The starting design was an antibody Fv set against a GNAT family acetyltransferase from an Oscillospiraceae bacterium. All structures and binding outcomes described here were computed, not measured.

Target (possibly one domain of the protein): MIKLPRFDYMCQKNAFSGSIGDFRYKFFPNEEFNAFIAAVYKDNCYEVEKEAGRIIEEKFSYDEAGIIEAEKWIMEQYDV

Starting design: VH: EVQLQQSGPELVQPGASVKISCKTSGYSFDLFTMHWVKQSHGKSLEWIGGIKLKNGKTSYKQSFKDKATLTVDKSSSTAYMELNSLTSEDSAVYYCATNKLKYWGQGTLVTVSA VL: DILLTQSPAILSVSPGERVSFSCRASQSVDLKLHWFQQRINGSPRLLIEYISDLASGIPSRFSGSGSGTDFTLTINSVESEDIADYYCQQSYSSPWTFGSGTKLEIK

Modelled complex:
Amino acid sequence: MIKLPRFDYMCQKNAFSGSIGDFRYKFFPNEEFNAFIAAVYKDNCYEVEKEAGRIIEEKFSYDEAGIIEAEKWIMEQYDV
Amino acid sequence: EVQLQQSGPELVQPGASVKISCKTSGYSFDLFTMHWVKQSHGKSLEWIGGIKLKNGKTSYKQSFKDKATLTVDKSSSTAYMELNSLTSEDSAVYYCATNKLKYWGQGTLVTVSA
Amino acid sequence: DILLTQSPAILSVSPGERVSFSCRASQSVDLKLHWFQQRINGSPRLLIEYISDLASGIPSRFSGSGSGTDFTLTINSVESEDIADYYCQQSYSSPWTFGSGTKLEIK
């Protein structure tokens, strides 16, 4: 049941993060600003888990449809 | 660093079953899905299915639903694949892989003797 | 199931040459087309994610391009360590599928 910000917020180069208990997620535009990246992880901050190779990431289109797909994807990583 | 260690090679009779293990060392094991991939001699990679360590929930390629059974043992951080009713067509190298196929085990050779 | 057709089955080139591998999907896979290298007796190794994103530790001589259904892996100057089989893979829809592979040989 997570809700990510709408495209008009996300296109302003913002990152968004959240958690459900110990499950953590981050959603942000790529460096080229032509795609979104969603990451899921536990325990430590994003940067530590990324360097350790323990994050799971997925790439989504840079539009409102990509945001909606990212919401579903994050919930799939959380849900059973 | 995520590492996957698979059990050793198996030589088995037709009609038998085999159970392959894949032990992971990683702090986020319960976030990952363990995927299994078949590689027939010298060629094609074929996705078999996946299992979430957190809850044991599985998905299978349709052609493997009656052939493969995926399980996990959380206490040992080990995923398993059992192949039943073996035939010569099941002779292959089997890989476990996780984090969307980013990390791979070393492979397990299964040979079904005539 | 999404079929990935790789061509040719074998590429034979001299060291330093540019080589390209083709992968065609039976339907759109959006951004979710990836490339793997497999050396003899080795496990598959991720090279390229999402059409063109180099995986960690992969040399810059590797690049990927394409869109929709037509994708290309390129090595701009082949080295002897690049002798391997190369596979494309899609993660757009279940079941995930791989191409049949292209073997790279060095003359």
């Amino acid at each position: 049941m997570i809700k990510l910000p709408r495209f008009d917020y996300m296109c302003q180069k913002n990152a968004f993060s959240g958690s459900i208990g110990d499950f953590r997620y981050k959603f942000f535009p790529n460096e080229e600003f032509n795609a979104f990246i969603a990451a899921v992880y536990k325990d430590n901050c994003y940067e530590v888990e990324k360097e350790a190779g323990r994050i799971i990431e997925e790439k989504f289109s840079y539009d409102e449809a990509g945001i909606i797909e990212a919401e579903k994807w994050i919930m799939e990583q959380y849900d059973v | 660093e995520v590492q996957l260690q698979q059990s050793g090679p198996e030589l088995v009779q037709p009609g038998a079953s085999v159970k392959i293990s894949c032990k992971t060392s990683g702090y986020s094991f319960d976030l990952f899905t363990m995927h299994w991939v078949k590689q027939s001699h010298g060629k094609s990679l074929e996705w078999i299915g996946g299992i979430k360590l957190k809850n044991g929930k599985t998905s299978y390629k349709q052609s493997f639903k009656d052939k493969a059974t995926l399980t996990v043992d959380k206490s040992s951080s080990t995923a398993y694949m059992e192949l039943n009713s073996l035939t010569s067509e099941d002779s292959a190298v089997y890989y476990c892989a996780t984090n969307k196929l980013k990390y791979w085990g070393q492979g397990t050779l299964v040979t079904v003797s005539a | 199931d999404i079929l990935l057709t790789q061509s040719p089955a074998i590429l034979s080139v001299s060291p330093g040459e540019r080589v390209s591998f083709s992968c065609r999907a039976s339907q759109s896979v959006d951004l979710k087309l990836h490339w793997f290298q497999q050396r003899i007796n080795g496990s598959p190794r991720l090279l390229i994610e999402y059409i063109s994103d180099l995986a960690s530790g992969i040399p810059s001589r590797f690049s990927g391009s394409g869109s929709g259904t037509d994708f290309t892996l390129t090595i701009n100057s082949v080295e002897s360590e690049d002798i391997a089989d190369y596979y494309c893979q899609q993660s757009y829809s279940s079941p995930w599928t791989f191409g049949s592979g292209t073997k790279l040989e060095i003359k």

Binder residues carry H: (heavy chain) or L: (light chain), and target residues have no prefix. Numbering runs sequentially along each chain and follows no antibody scheme.

The Fv sat over the target strand running from Ile56 to Phe60. In CDR-H1, H:Leu31 rested on Phe23, Val40, Tyr41 and Lys42, H:Asp30 formed a salt bridge with Lys42, and H:Phe32 lay against Arg54 and Ile56. Further along the strand, Glu58 paired with H:Lys100 and L:Lys32 and took a hydrogen bond from L:Tyr50, while Lys59 paired with L:Asp53.

## Variant 1: CDRs H1, H2 and L3

With H:S28K/H:F29S/H:K54R/L:S94T, the complex was predicted to be more stable than at the start. H:Phe29 had made no lasting contact, whereas the small serine settled against the target's loop residue Arg54. H:Arg54 reached the terminal Val80, although H:Tyr103 let go of Gly53. The other two swaps made little or no contact. All four were carried forward as the running best.

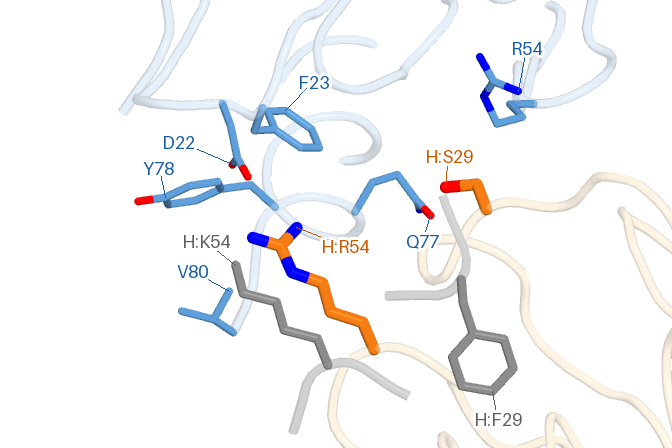
H:K54R and H:F29S, with old side chains gray, new ones orange, and target residues including Arg54, Tyr78 and Val80 blue. Throughout, dashed lines are the polar contacts of just the one model drawn; the text counts only contacts that most of the models share.

## Variant 2: CDRs H1 and L1

Against the running best, H:Y27Q/H:D30G/L:D30T/L:K32R lost on predicted binding. Both new light-chain residues reached the helical Glu69. However, H:Gln27 gave up the tyrosine's contact with Ala52, H:Gly30 could not pair with Lys42, and H:Leu31 lost much of its packing. The heavy-chain losses probably outweighed the light-chain gains.

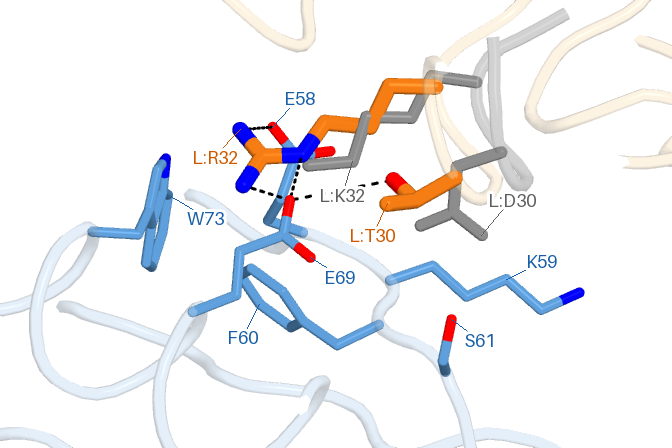
L:K32R and L:D30T with Glu58, Phe60 and Glu69.

## Variant 3: CDRs H1 and L1

In the prediction, H:S29F/L:D30S seemed to hurt binding. Restoring phenylalanine removed the serine's contact with Arg54, while the light-chain swap cost only a glancing touch on Ser61. This suggested that H:Ser29 mattered, without isolating it.

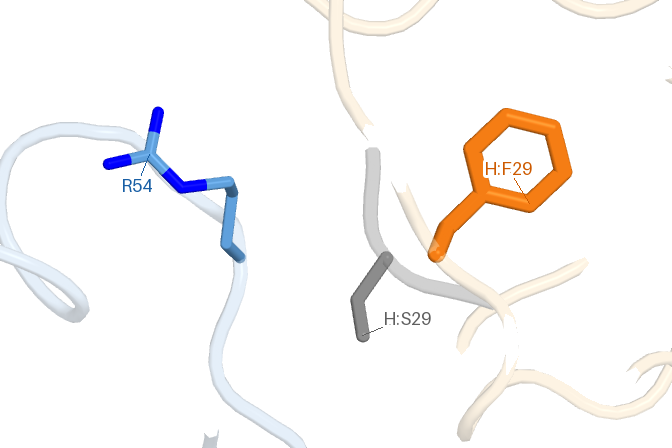
H:S29F with the target's Arg54.

## Variant 4: CDRs H1, L1 and L2

Predicted binding after H:Y27L/H:S29D/L:L31V/L:Y50L deteriorated sharply. The variant could not be placed reliably, so its contacts were unknown. The old residues had touched Ala52, Arg54 and Glu58 through Phe60, and leucine lacks the hydroxyl that L:Tyr50 had offered Glu58.

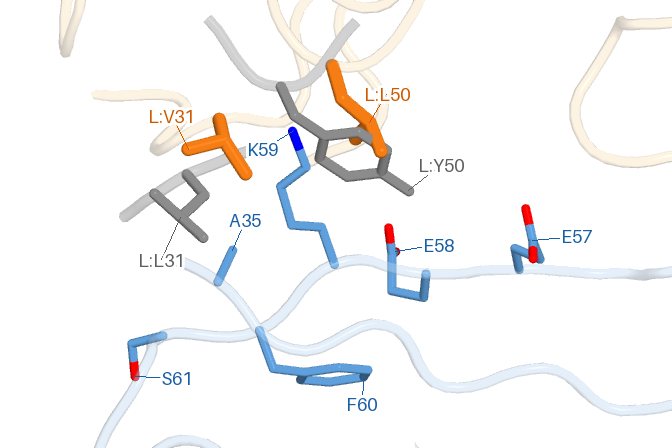
L:Y50L and L:L31V with Glu58, Lys59 and Phe60.

## Variant 5: CDRs H1 and L2

Under H:Y27F/H:S29W/H:F32Y/L:Y50L, computed affinity fell steeply. The bulky H:Trp29 lost the serine's contact with Arg54, and L:Leu50 kept its packing but dropped the hydrogen bond to Glu58. A new bond from H:Tyr32 to the Arg54 backbone and a salt bridge from H:Lys28 to Asp43 apparently did not compensate. That lysine also came close to the like-charged Arg54.

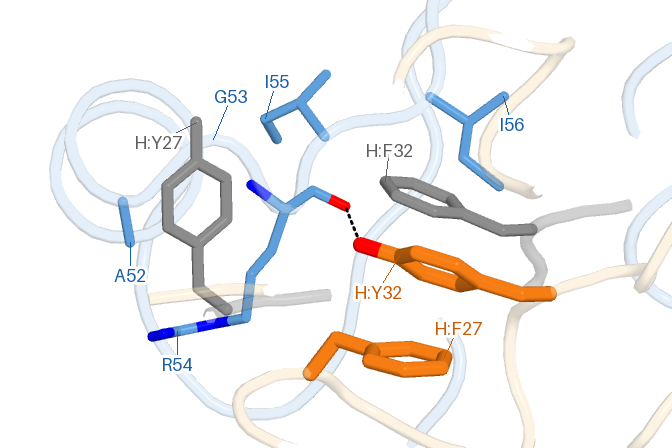
H:F32Y and H:Y27F with Ala52, Arg54 and Ile56.

## Variant 6: CDRs H1, H2 and L1

Once the binder acquired H:S29R/H:L31K/H:K52R/L:K32G, the complex was expected to be far less stable. No trustworthy pose emerged. Plausibly, a charge at H:31 suited the largely hydrophobic Phe23 patch poorly, and H:Arg29 repelled Arg54. Glycine at L:32 also had no side chain to pair with Glu58.

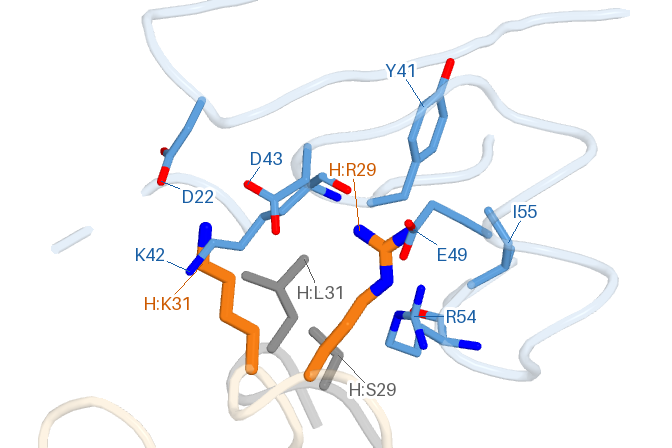
H:L31K and H:S29R laid onto the earlier design's pose, with Tyr41, Lys42 and Arg54.

## Variant 7: neighbours in CDR-H1

H:L31F/H:F32L won against the running best on predicted binding. H:Phe31 kept all the leucine's partners and added Gln77, perhaps because a flat ring covered the patch more fully. H:Leu32 only grazed Ile56, but H:Tyr27 and H:Ser29 now lay against that residue, and the serine hydrogen-bonded to the Arg54 backbone. Shrinking H:32 may have let the loop settle. Although H:Lys100 lost its salt bridge to Glu58, the pair was carried forward.

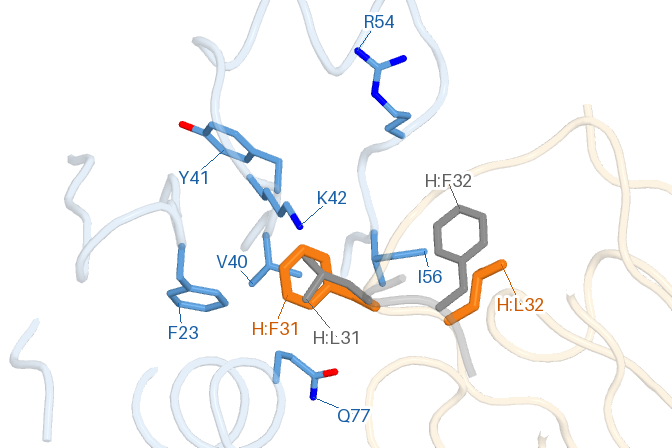
H:L31F and H:F32L with Phe23, Val40, Ile56 and Gln77.

## Variant 8: CDRs H1, L1 and L2

As modelled, H:S29D/L:D30K/L:K32P/L:D53P seemed to hurt binding badly. There was no dependable pose to inspect. The prolines removed the charges that had paired with Glu58 and Lys59 and may have distorted their loops, while aspartate replaced the serine bonded to Arg54.

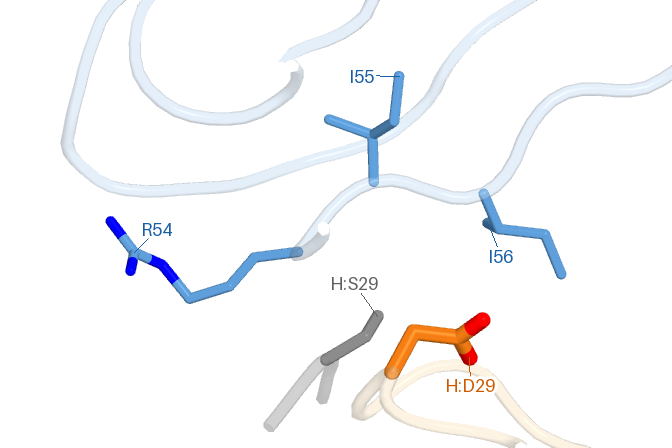
H:S29D with Arg54, Ile55 and Ile56.

## Variant 9: CDRs H1, L1 and L2

After H:F31T/L:D30T/L:D53E, modelled binding deteriorated greatly. Threonine left the Phe23 patch uncovered, and H:Ser29 lost its backbone hydrogen bond. L:Glu53 preserved the salt bridge to Lys59 and L:30 stayed peripheral, so the missing ring was the likeliest cause.

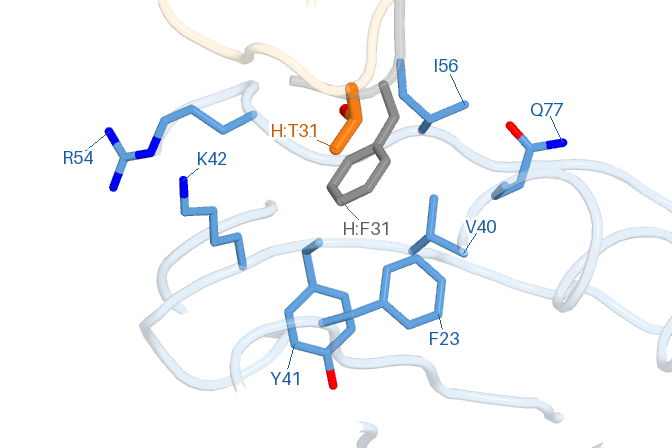
H:F31T with Phe23, Val40, Tyr41 and Ile56.

## Variant 10: two aromatic swaps

Under H:F31W/L:Y50F, predicted affinity went far down. Tryptophan kept only Phe23 among the phenylalanine's partners, suggesting that it was too large, and H:Ser29 came away from Arg54. L:Phe50 still lay on Glu58 and Lys59 but had no hydroxyl to donate. Either swap could have been costly.

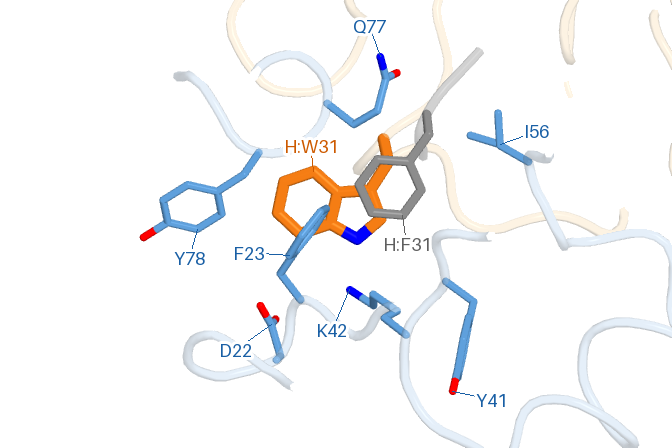
H:F31W with Phe23, Tyr41, Lys42 and Ile56.

## Variant 11: CDRs H1, H2 and L3

With H:D30E/H:N55T/L:Y92R, the complex was predicted to be about as stable as before. H:Glu30 preserved the salt bridge to Lys42. L:Arg92 gained one to Glu69, while H:Thr55 traded a hydrogen bond to the Asp79 backbone for contact with Val80. Gain and loss may have cancelled, and the swaps were not kept.

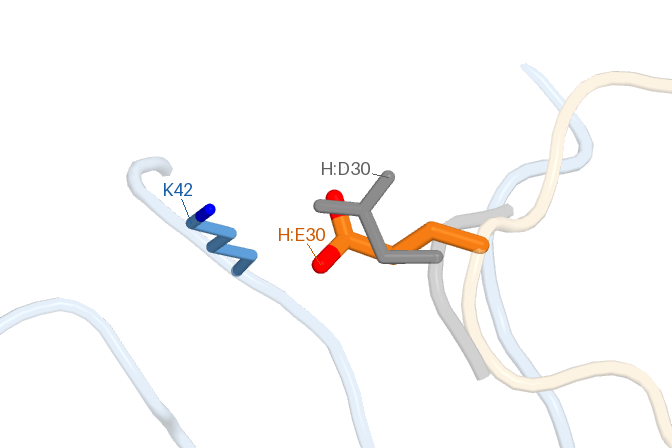
H:D30E with Lys42.

## Variant 12: CDRs H1 and H2

Against the running best, H:S29D/H:L32I/H:R54S/H:K57Y lost heavily on computed binding. H:Asp29 made no lasting contact, despite carrying a charge opposite to the target's Arg54. H:Ser54 lost the arginine's bonds to the Gln77 and Tyr78 backbone, and H:Tyr57 rested on Val80 where lysine had paired with Asp79. Both loops appeared to have lost anchors.

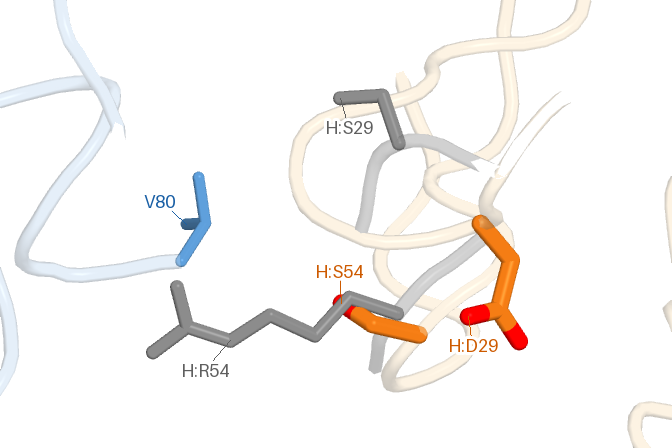
H:S29D and H:R54S with Val80, the old binder laid onto the new pose.

## Variant 13: CDRs H1 and H2

H:D30E/H:R54P/H:N55D seemed to hurt predicted binding severely. H:Glu30 still paired with Lys42, which pointed to CDR-H2. Proline could not replace the arginine's hydrogen bonds to Gln77 and Tyr78, and H:Asp55, lacking the asparagine's amide donor, lost the bond to Asp79. Negative charge probably also suited this acidic tail poorly.

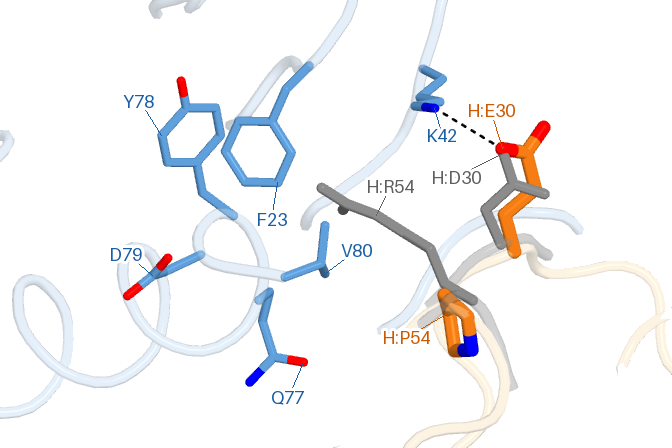
H:R54P and H:D30E with Lys42, Gln77 and Tyr78.

## Variant 14: CDRs H1, H2 and L1

Computed binding after H:S29N/H:F31Y/H:N55L/L:L31F deteriorated. H:Tyr31 kept Phe23 and hydrogen-bonded to Asp22 but left Val40, Tyr41 and Lys42, as though its hydroxyl had drawn the ring aside. H:Asn29 lost the bond to Arg54. New packing by H:Leu55 on Asp79 and L:Phe31 on Phe60 was evidently not enough.

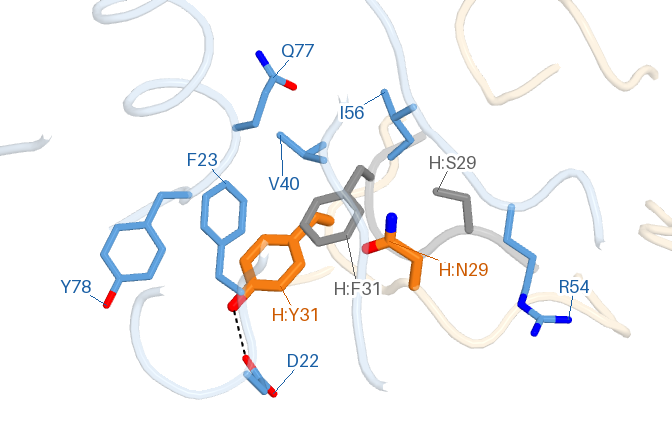
H:F31Y and H:S29N with Asp22, Phe23, Arg54 and Tyr78.

## Variant 15: CDRs H1 and H3

Under H:D30E/H:N99Q, predicted affinity held about steady. Each swap lengthened a side chain by one carbon without changing its chemistry. The salt bridge to Lys42 survived, and H:99 merely brushed Ile55 instead of Ile56. The running best was unchanged.

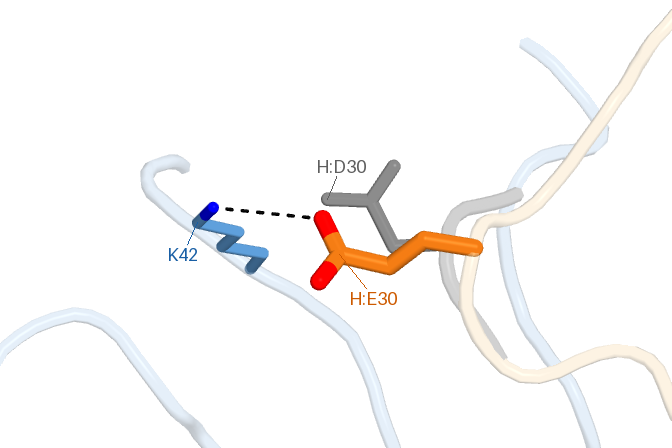
H:D30E with the target's Lys42.

## Variant 16: CDRs L1 and L3

With L:D30S/L:S91R/L:Y92R, the complex was expected to be more stable. Two previously idle positions now formed salt bridges: L:Arg91 took over Glu58 from L:Lys32, and L:Arg92 reached Glu69. L:Ser30 still only skimmed Ser61, but the swap removed a negative charge near this acidic surface. Since L:Y92R had appeared in a tie and L:D30S in a loss, L:Arg91 may have been important, though no variant isolated it. All three were carried forward.

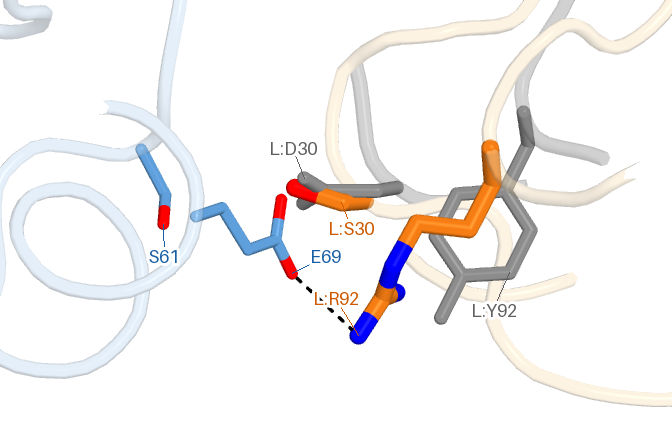
L:Y92R and L:D30S with Ser61 and Glu69.

## Variant 17: CDRs H1, H2 and L2

H:S29G/H:K52D/L:Y50S lost to the running best by a wide margin in predicted binding. Each swap removed a hydrogen bond: from H:29 to the Arg54 backbone, from H:52 to the Glu76 backbone, and from L:50 to Glu58. H:Asp30 also lost its pairing with Lys42 and approached Asp43, while L:Glu49 neared Glu58, probably adding repulsion.

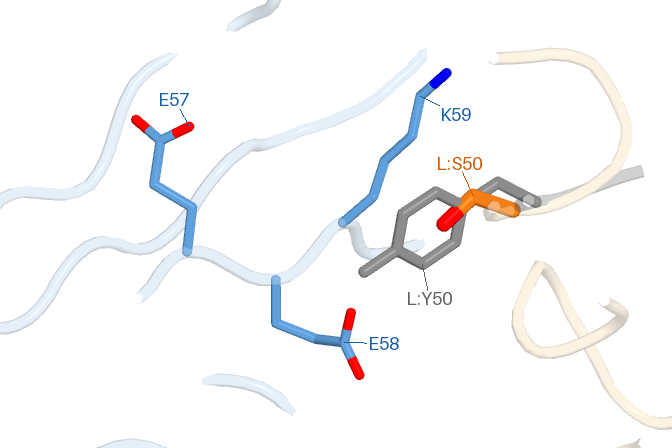
L:Y50S with Glu57, Glu58 and Lys59.

## Variant 18: CDRs H1, H2 and L1

In the model, H:S29Y/H:F31D/H:K57R/L:S30K seemed to hurt binding greatly. H:Tyr29 still touched Arg54 and Ile56, but without the backbone hydrogen bond. H:Asp31 abandoned the Phe23 patch, where a carboxylate would likely be costly to bury, and H:Arg57 failed to keep the lysine's salt bridge to Asp79. L:Lys30 made only faint contacts.

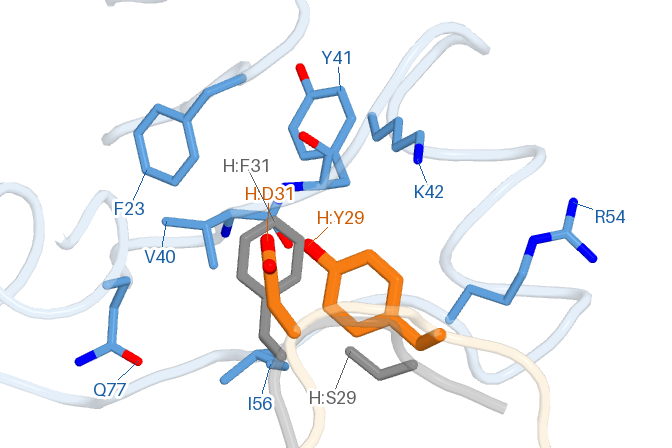
H:S29Y and H:F31D with Phe23, Val40, Arg54 and Ile56.

## What this target wants

The overall best was variant 16, predicted to bind far better than the start. It carried H:S28K/H:F29S/H:L31F/H:F32L/H:K54R and L:D30S/L:S91R/L:Y92R/L:S94T.

Final design: VH: EVQLQQSGPELVQPGASVKISCKTSGYKSDFLTMHWVKQSHGKSLEWIGGIKLRNGKTSYKQSFKDKATLTVDKSSSTAYMELNSLTSEDSAVYYCATNKLKYWGQGTLVTVSA VL: DILLTQSPAILSVSPGERVSFSCRASQSVSLKLHWFQQRINGSPRLLIEYISDLASGIPSRFSGSGSGTDFTLTINSVESEDIADYYCQQRRSTPWTFGSGTKLEIK

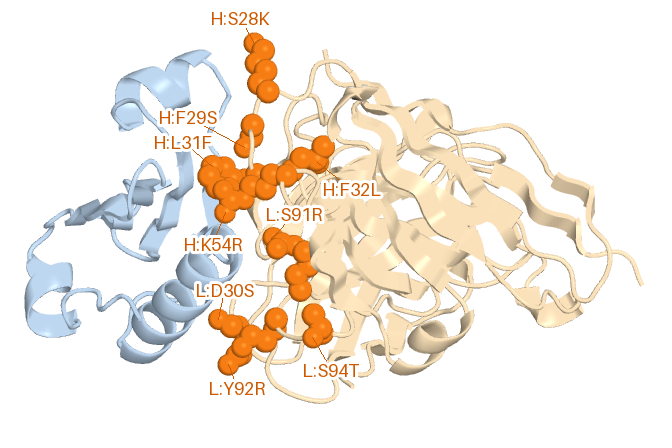
The final complex, with the target pale blue, the binder pale orange and side chains that differ from the start as orange spheres.

Because swaps always came in groups, the preferences at single positions are inferences. In CDR-H1, the predictions favored phenylalanine at H:31, introduced with leucine at H:32, to cover Phe23, Val40, Tyr41 and Lys42. They also favored serine at H:29 against the Arg54 backbone, and either aspartate or glutamate at H:30 for Lys42.

Elsewhere they favored positive charges and hydrogen-bond donors. H:Lys52, H:Arg54, H:Asn55 and H:Lys57 held the target's tail from Glu76 to Val80, largely through its backbone. L:Tyr50 and L:Arg91 engaged Glu58, L:Arg92 met Glu69, and L:Lys32 bonded to the backbone of Lys59, whose side chain paired with the acidic L:Asp53.

The predictions disfavored variants that replaced H:Ser29, put a charged, polar or oversized residue at H:31, removed the tyrosine at L:50 or the lysine at L:32, or stripped positive charge from CDR-H2. New contacts elsewhere did not make up for losing these anchors.